# Nanobody design against a bacterial MarR family protein

Target, a MarR family protein: MEPTPTTQRHWTFLSNHGHVLILIAQDSEIRGRDIATKVGITERATQAIIADLVNAGYVERERRGRRNYYQVNLDLPLRHTVEAPHTIGELLKVLGSL

Starting nanobody, numbered sequentially along the chain: QVQLVESGGGLVQAGGSLRLSCAASGRTFRIYNMGWFRQAPGKEREIVGAISRLGLFTYYADSVRGRVTISRDYAQNTVYLQMNSLKPEDTAVYYCAAGERSLDFDWDQLSNADYWGQGTQVTVSS

Predicted complex (target, then binder):
């Protein structure tokens, strides 16, 4: 991955927390390394984001052997006051992730 | 510290139903995975079912699968065990358990739970 990052601000509309959540919603059995590759971040950063999502109640994780299974708590509101009163489930539906 | 108090036990005829309640008090209820266990005389305590801290995952033991439902009420800080089609083999003391502060749902670790209720007797007659 060698884009030319220099003179343009590189940004996306969603944070990497949003990107990770989308991938988890699309595949409840997704592996952390595949998340990292698709988002374009390290596996360590991926695990930190997953921990944030789990700790904040957006995701639950069940470990079965070497695999993780995820469920998304669709009823929770988005986190910024500008985004109120919409839920994470509404966002994920718009993005076709459900 | 969390305190757990079970209720709803009693005597019921085979084929009947009971709903057990586990009222939790103390610190934050929603941070715990919760489980129901039972112990019949002369037997080891066994898991009946478990529910994750947010309620998105459940587990049921094979011996009760299809006959029980576990649920949580966060406003009342209560976990329920609805038991249907009861059999004499379901006769036991039923215990509520709250797991350690693991954010992951790991139901098989609930046997080592930090907090246990005193138990409520369920007796199923023929």
């Amino acid at each position: 991955m060698e884009p030319t990052p220099t003179t343009q601000r590189h940004w996306t509309f969603l944070s990497n927390h949003g990107h990770v959540l989308i991938l988890i919603a699309q595949d409840s059995e997704i592996r952390g390394r595949d998340i990292a590759t698709k988002v374009g971040i390290t596996e360590r950063a991926t695990q930190a984001i997953i921990a944030d999502l789990v700790n904040a109640g957006y995701v639950e994780r069940e470990r079965r052997g070497r695999r993780n299974y995820y469920q998304v708590n669709l009823d929770l509101p988005l986190r910024h006051t500008v985004e109120a009163p919409h839920t994470i489930g509404e966002l994920l539906k718009v993005l076709g992730s459900l | 510290q969390v305190q757990l108090v079970e209720s709803g036990g009693g005597l019921v005829q085979a084929g009947g139903s009971l709903r057990l309640s586990c009222a939790a008090s103390g610190r934050t209820f929603r941070i715990y995975n919760m489980g129901w266990f039972r112990q019949a005389p002369g037997k080891e305590r066994e898991i009946v079912g478990a529910i994750s801290r947010l309620g998105l995952f459940t587990y049921y033991a094979d011996s009760v699968r299809g006959r029980v439902t576990i649920s949580r009420d966060y406003a009342q800080n209560t976990v329920y065990l609805q038991m249907n089609s009861l059999k004499p083999e379901d006769t036991a003391v039923y215990y509520c358990a709250a797991g350690e502060r693991s954010l992951d749902f790991d139901w098989d670790q609930l046997s080592n739970a930090d907090y246990w209720g005193q138990g409520t007797q369920v007796t199923v007659s023929s």

All structures and binding outcomes here are computed, and experiments might show something different.

## CDR2 and CDR3 along the target's E60–R63 strand

Step 1 makes binder mutations S52N, G55F and L103V. S52 hydrogen-bonds to target E60, G55 grazes the same residue, and L103 rests on the target helix at V54 and N55. The modelled interface deteriorates sharply. No reliable pose emerges, so the cause is uncertain, though a ring replacing glycine may crowd CDR2. The starting design remains the incumbent, the best so far.

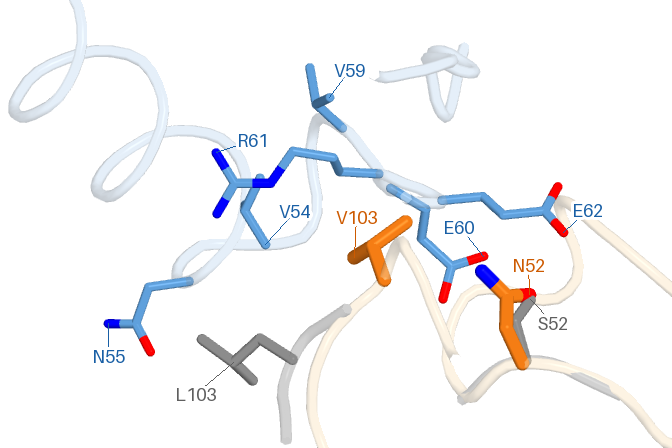
L103V and S52N (old side chains gray, new orange) near target V54, N55 and E60 (blue), with the variant laid onto the earlier pose. Only one of the repeated predictions is pictured each time, with dashes for its possible hydrogen bonds; the text counts only contacts that most of the models share.

Step 2 combines S52R, which replaces the serine bonded to target E60, with F57L and F105Y. Binder F57 lies across two target strands, at E60–E62 and Y69–Q71, while F105 touches target E62 and pairs backbones with R61. A steep deterioration follows, leaving no dependable model of the complex. Leucine may be too small to span both strands.

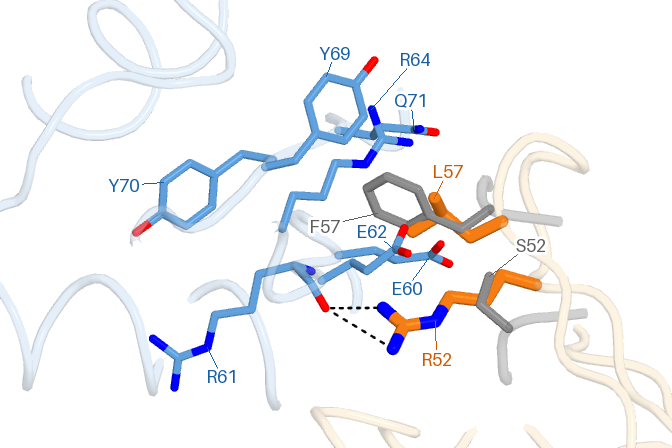
F57L and S52R with target E60–E62 and Y69–Q71.

In step 3, L54Y and L56I replace CDR2 leucines whose backbones bond to target E60. L54 also contacts target G57, and L56 reaches target Q71 and N73. The modelled interface is much poorer, and placement becomes uncertain. Extra bulk or branching might disturb those backbone bonds.

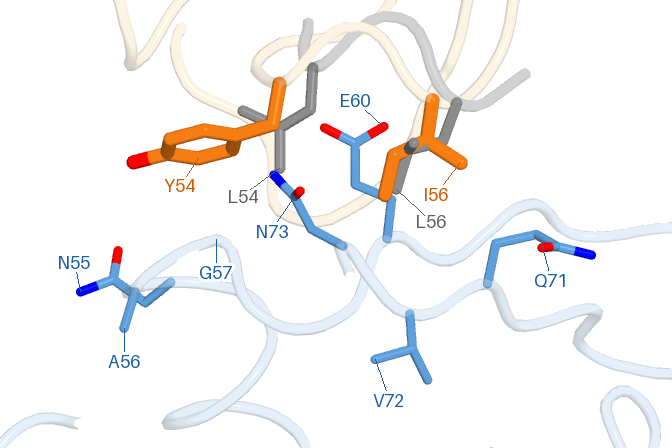
L56I and L54Y with target G57, E60, Q71 and N73.

Step 4 pairs F57W, at the ring spanning the strands, with D104Q, at an aspartate salt-bridged to target R61 and R63. Again the modelled interface deteriorates badly, without a credible pose. Glutamine gives up the charge pairing and tryptophan may not fit, but their effects cannot be separated.

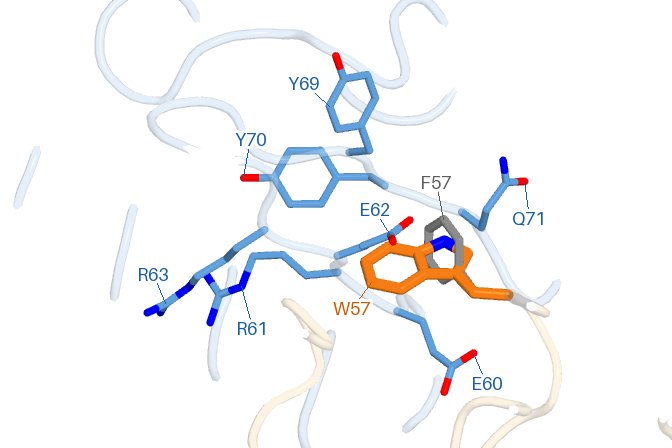
F57W near target E60–R63 and Y69–Q71, with the variant laid onto the earlier pose.

G55T, F57L and F105L make up step 5, changing the glycine beside target E60 and the rings on either side of target E62. The deterioration is severe, and the nanobody finds no clear position. F57L is shared with step 2, which makes it a suspect without proving it responsible.

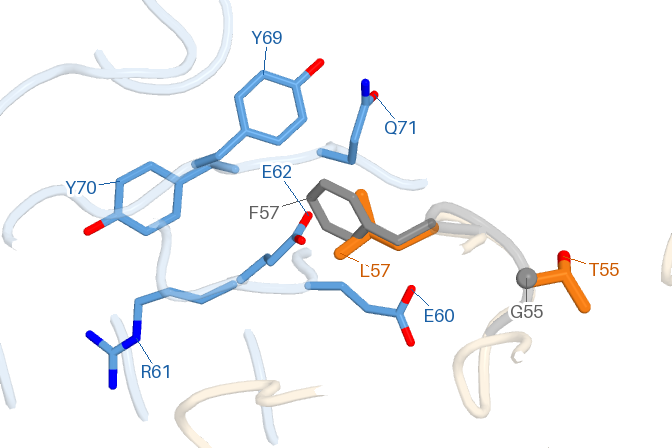
F57L and G55T with target E60–E62 and Y69–Q71.

## The CDR3 contact with the helix and strand

Step 6 introduces L103F where the binder meets target V54 and N55, and F105I where it meets target R61 and E62. The modelled interface holds about level, and the incumbent stays. F103 keeps the helix contacts, while I105 lies along target E60–E62 and pairs backbones with both R61 and R63. Binder W107 gains a hydrogen bond to target E62. These hydrophobic replacements appear tolerated together, although the added contacts bring no clear benefit.

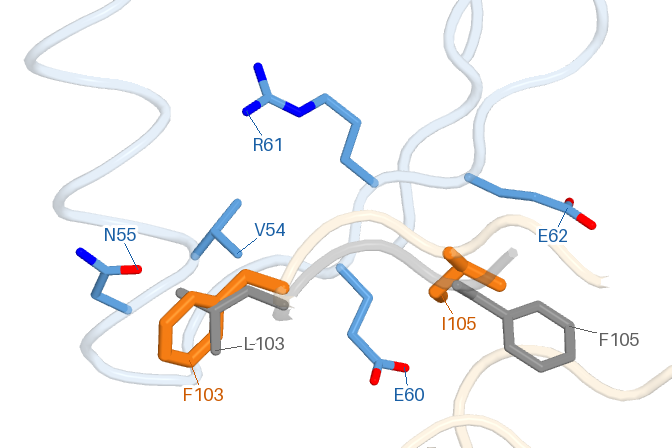
F105I and L103F with target V54, N55 and E60–E62.

Step 7 applies L103R, D104E and F105L to the stretch running from the target helix to R61–R63. This time the modelled interface deteriorates drastically, with no trustworthy pose. Arginine may suit the hydrophobic target V54 poorly, and keeping a negative charge at binder position 104 does not protect the combination.

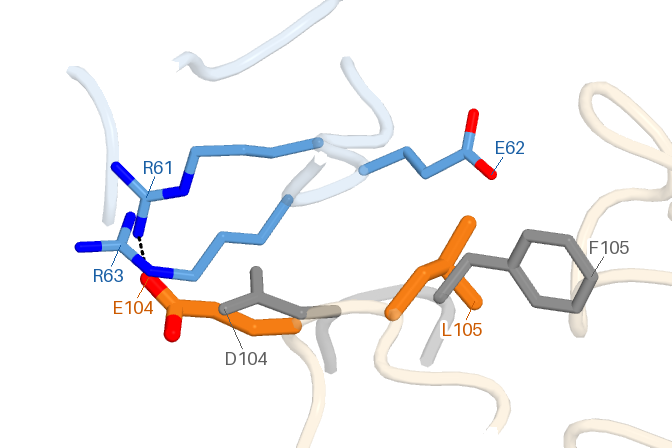
F105L and D104E with target R61, E62 and R63.

## Binder positions 56 and 104 and the surrounding loops

Step 8 brings L56F, at the leucine lying on target E60, Q71 and N73, and D108E, at a CDR3 residue with no lasting target contact. The modelled interface improves, and both mutations enter the incumbent. F56 keeps the same partners and the backbone bond, and binder F105 adds a backbone bond to target R63. A flat ring plausibly covers this surface more fully, though D108E could contribute indirectly.

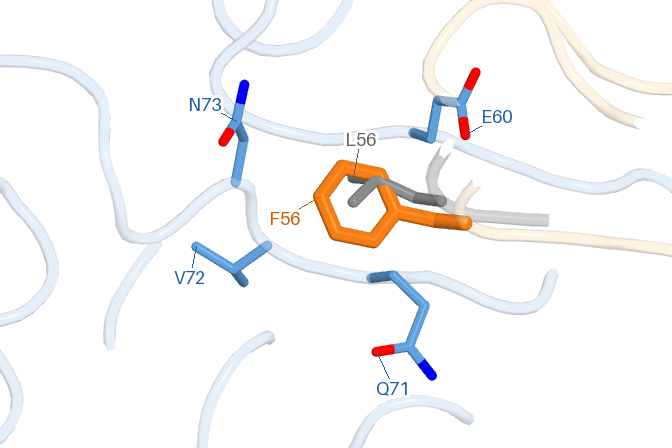
L56F with target E60, Q71, V72 and N73.

Step 9 makes N33D, R101S and D104Y. Binder N33 and R101 have no steady partners, whereas D104 forms salt bridges with target R61 and R63. The result is an improved modelled interface, and all three carry forward. Y104 lies against target R61–R63 and N68 and hydrogen-bonds to N68. Binder L103 trades target N55 for A51 and gains a backbone bond to R61, while F105 loses its E62 contact and R63 bond. A ring against the arginines may be worth more than the salt bridges, but the other mutations could share the credit.

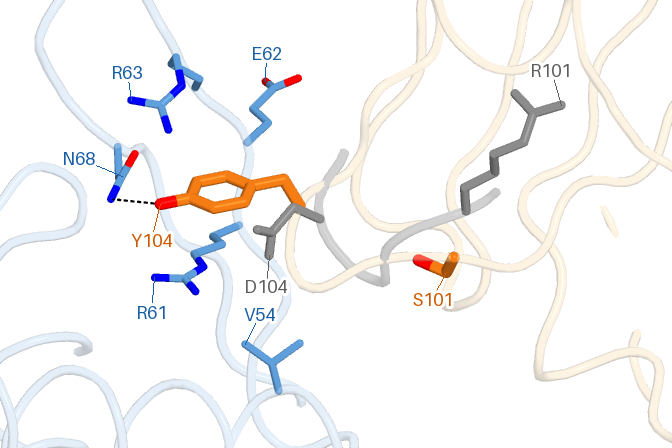
D104Y and R101S with target V54, R61–R63 and N68.

In step 10, S102G removes a side chain that only brushes target V54, and Y104R replaces the tyrosine on target R61–R63 and N68. The modelled interface deteriorates, so neither is kept. G102 still brushes V54. R104 retains the N68 bond but puts positive charge beside target R61 and R63, making repulsion a likely cause.

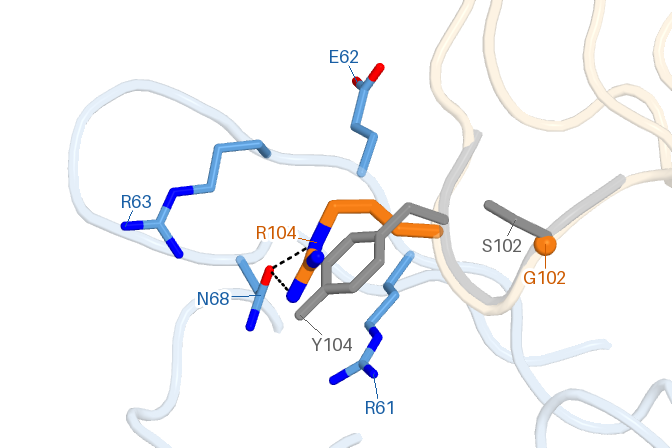
Y104R and S102G with target R61–R63 and N68.

Step 11 tries F56L, F57M and F105K. Binder F56 now covers target E60 and Q71–N73, F57 spans both strands, and F105 pairs backbones with target R61. A large deterioration results, and the pose shifts. L56 moves toward target E62 and Y69, M57 touches only target V54 and E60, and K105 leaves R61 for a glancing contact with N55. Binder R53 also loses a bond to the target V54 backbone. Together, the three rings probably help hold the loops in register.

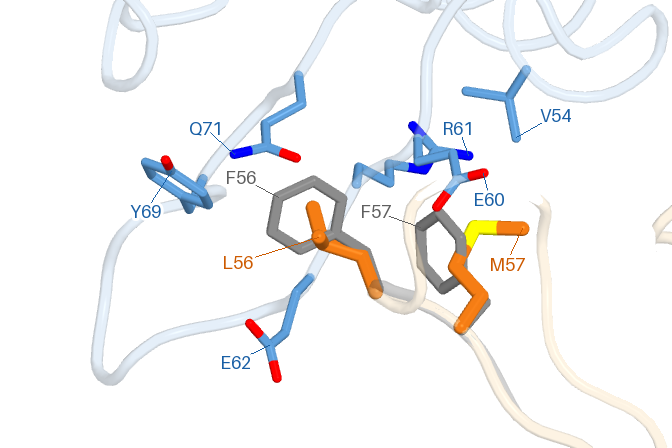
F56L and F57M near target V54, E60–E62, Y69 and Q71, with the old binder laid onto the new pose.

Step 12 uses F56T and Y104N to put small polar residues in place of the rings on target Q71–N73 and R61–R63. The modelled interface suffers heavily, and no convincing pose remains. Hydrogen-bonding ability alone may not make up for the lost surface.

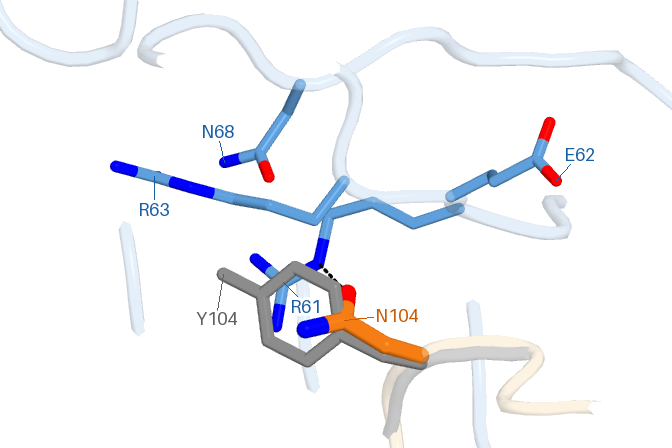
Y104N with target R61–R63 and N68.

L103S, Y104T and F105W come in step 13. The old residues touch target A51 and V54, cover R61–R63, and pair with the R61 backbone, respectively. Here too the deterioration is large and the binding position unresolved. Shrinking two side chains likely removes packing that a bigger neighbour cannot restore.

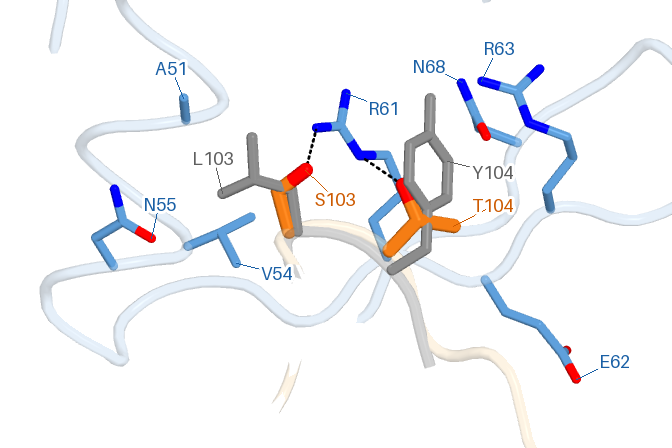
Y104T and L103S with target A51, V54, R61–R63 and N68.

Step 14 makes S52K and F56H, at two residues that bond to target E60, with F56 also covering Q71–N73. The modelled interface deteriorates greatly, with no secure placement. Lysine could complement the glutamate's charge but may be too long here, and histidine offers a smaller, more polar ring.

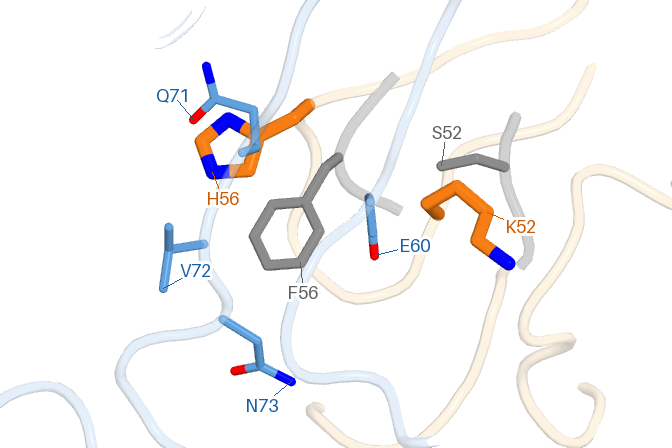
F56H and S52K with target E60 and Q71–N73.

Step 15 tests L103M, at the contact with target A51 and V54, and Y104W, at the ring bonded to target N68. The modelled interface deteriorates, leaving the incumbent in place. M103 keeps the leucine's contacts, and W104 covers the same residues as tyrosine but loses the hydrogen bond. This suggests that the hydroxyl matters, though methionine may also fit less well.

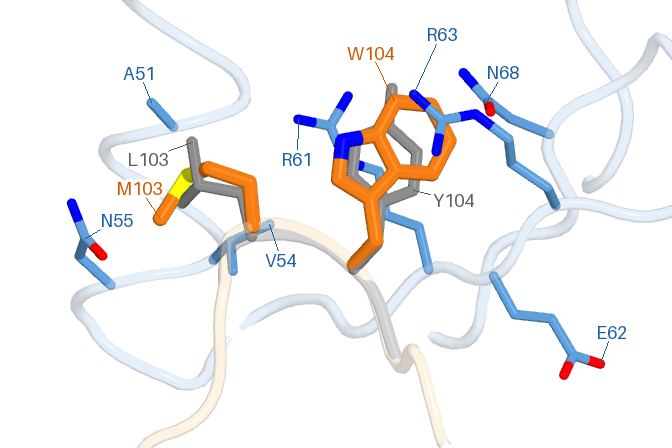
Y104W and L103M with target A51, V54, R61–R63 and N68.

Step 16 joins F56T, L103S and Y104T, replacing the side chains on target Q71–N73, the helix and R61–R63. The modelled interface falls far below the incumbent's and has no well-defined pose. Lost packing in both loops is the probable reason.

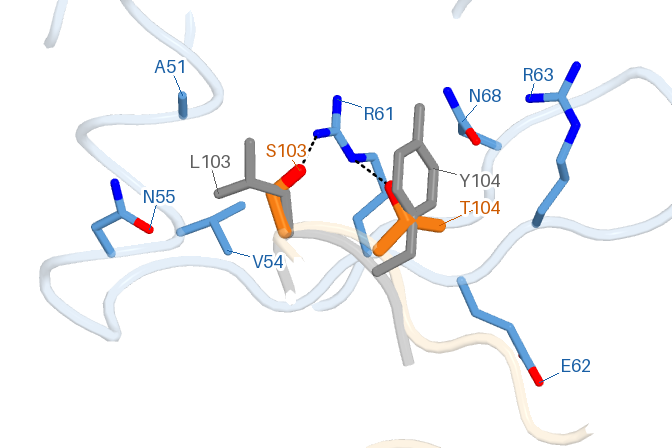
Y104T and L103S with target A51, V54, N55 and R61–R63.

## The interface rim and its aromatic contacts

Step 17 makes R30S and I31S in CDR1, where neither residue steadily touches the target, plus S102G beside target V54. The modelled interface improves, and this variant becomes the incumbent. The serines make no steady contacts and G102 still only skims V54, so contacts do not explain the gain. The presence of S102G here does strengthen the suspicion against Y104R in step 10.

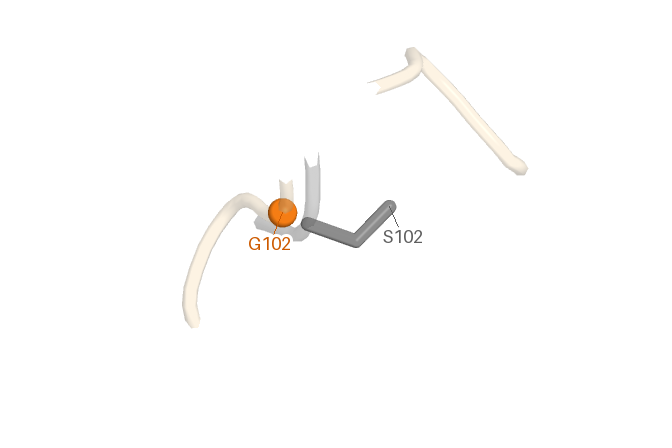
S102G, with no target residue close enough to be drawn.

In step 18, L110M and S111V alter CDR3 residues that lack stable target contacts. The modelled interface is essentially unchanged, and neither is adopted. Both new side chains also stay clear of the target, which probably explains the tolerance.

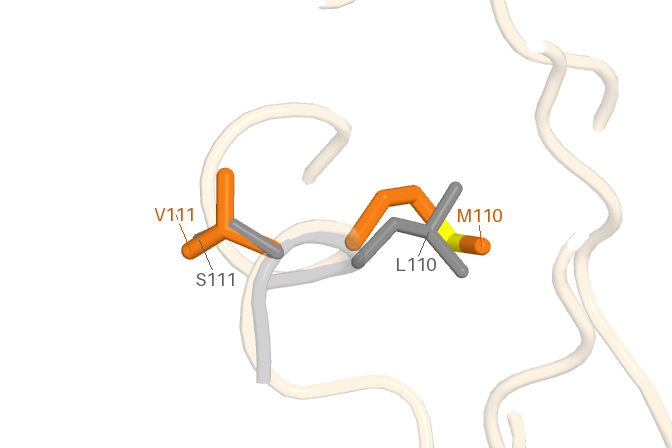
L110M and S111V, with no target residue close enough to be drawn.

Step 19 restores three starting residues through S30R, F56L and Y104D. Binder S30 has no steady partner, F56 covers target E60 and Q71–N73, and Y104 covers target R61–R63 and N68, now hydrogen-bonding to R61. The modelled interface deteriorates sharply. R30 remains out of contact, L56 loses target V72, and D104 keeps only a salt bridge to R61. Binder L103 loses its backbone bond to R61 as well. One charge pair seems a poor substitute for the two rings' coverage.

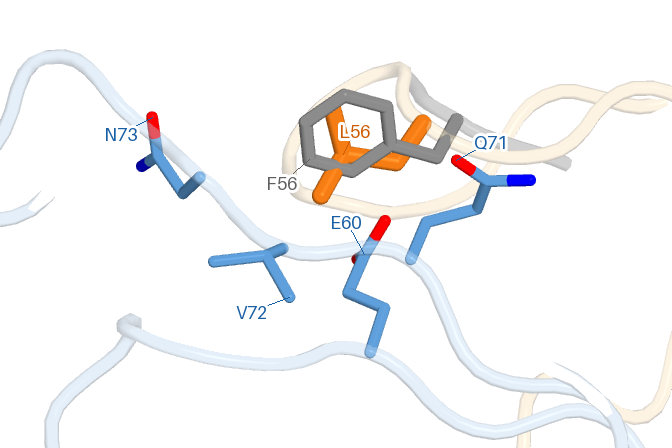
F56L with target E60 and Q71–N73.

## What the target wants from a binder

The best design comes from step 17 and carries R30S, I31S, N33D, L56F, R101S, S102G, D104Y and D108E. Its modelled interface is far better than the starting one, though the prediction is only moderately confident.

Final sequence: QVQLVESGGGLVQAGGSLRLSCAASGRTFSSYDMGWFRQAPGKEREIVGAISRLGFFTYYADSVRGRVTISRDYAQNTVYLQMNSLKPEDTAVYYCAAGESGLYFDWEQLSNADYWGQGTQVTVSS

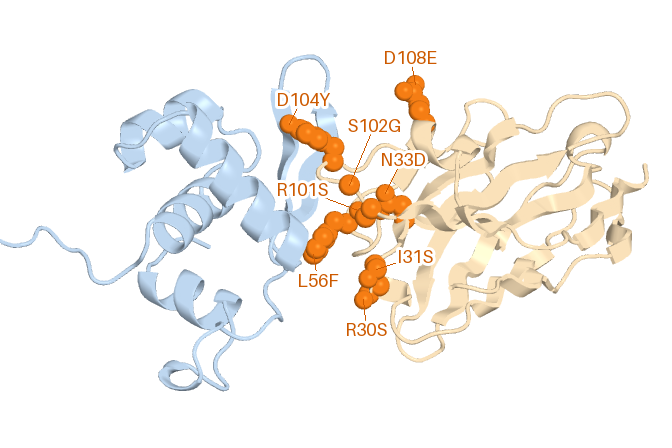
The final complex, with the target pale blue, the binder pale orange and side chains that differ from the start as orange spheres.

The predictions favor a binder that hydrogen-bonds along the target strand at E60 and R61 and covers the nearby side chains with rings. In CDR2, target E60 takes bonds from the small S52 and the backbones of R53, L54 and F56. Phenylalanine is favored at binder position 56, over target Q71–N73, and at 57, across both strands.

In CDR3, the predictions favor a sizeable hydrophobic residue such as leucine at 103, against target A51 and V54. They favor tyrosine at 104, where it both covers the target arginines and offers a hydrogen bond. Position 105 contributes mainly through its backbone, and isoleucine is tolerated there alongside F103.

The models argue against positive charge at binder position 104, small polar residues at 56, 103 or 104, and replacing S52, G55 or F57. Binder D33 lies near the like-charged target E60, so it should not be assumed helpful. Every step changes several residues, which makes these preferences inferences from combinations.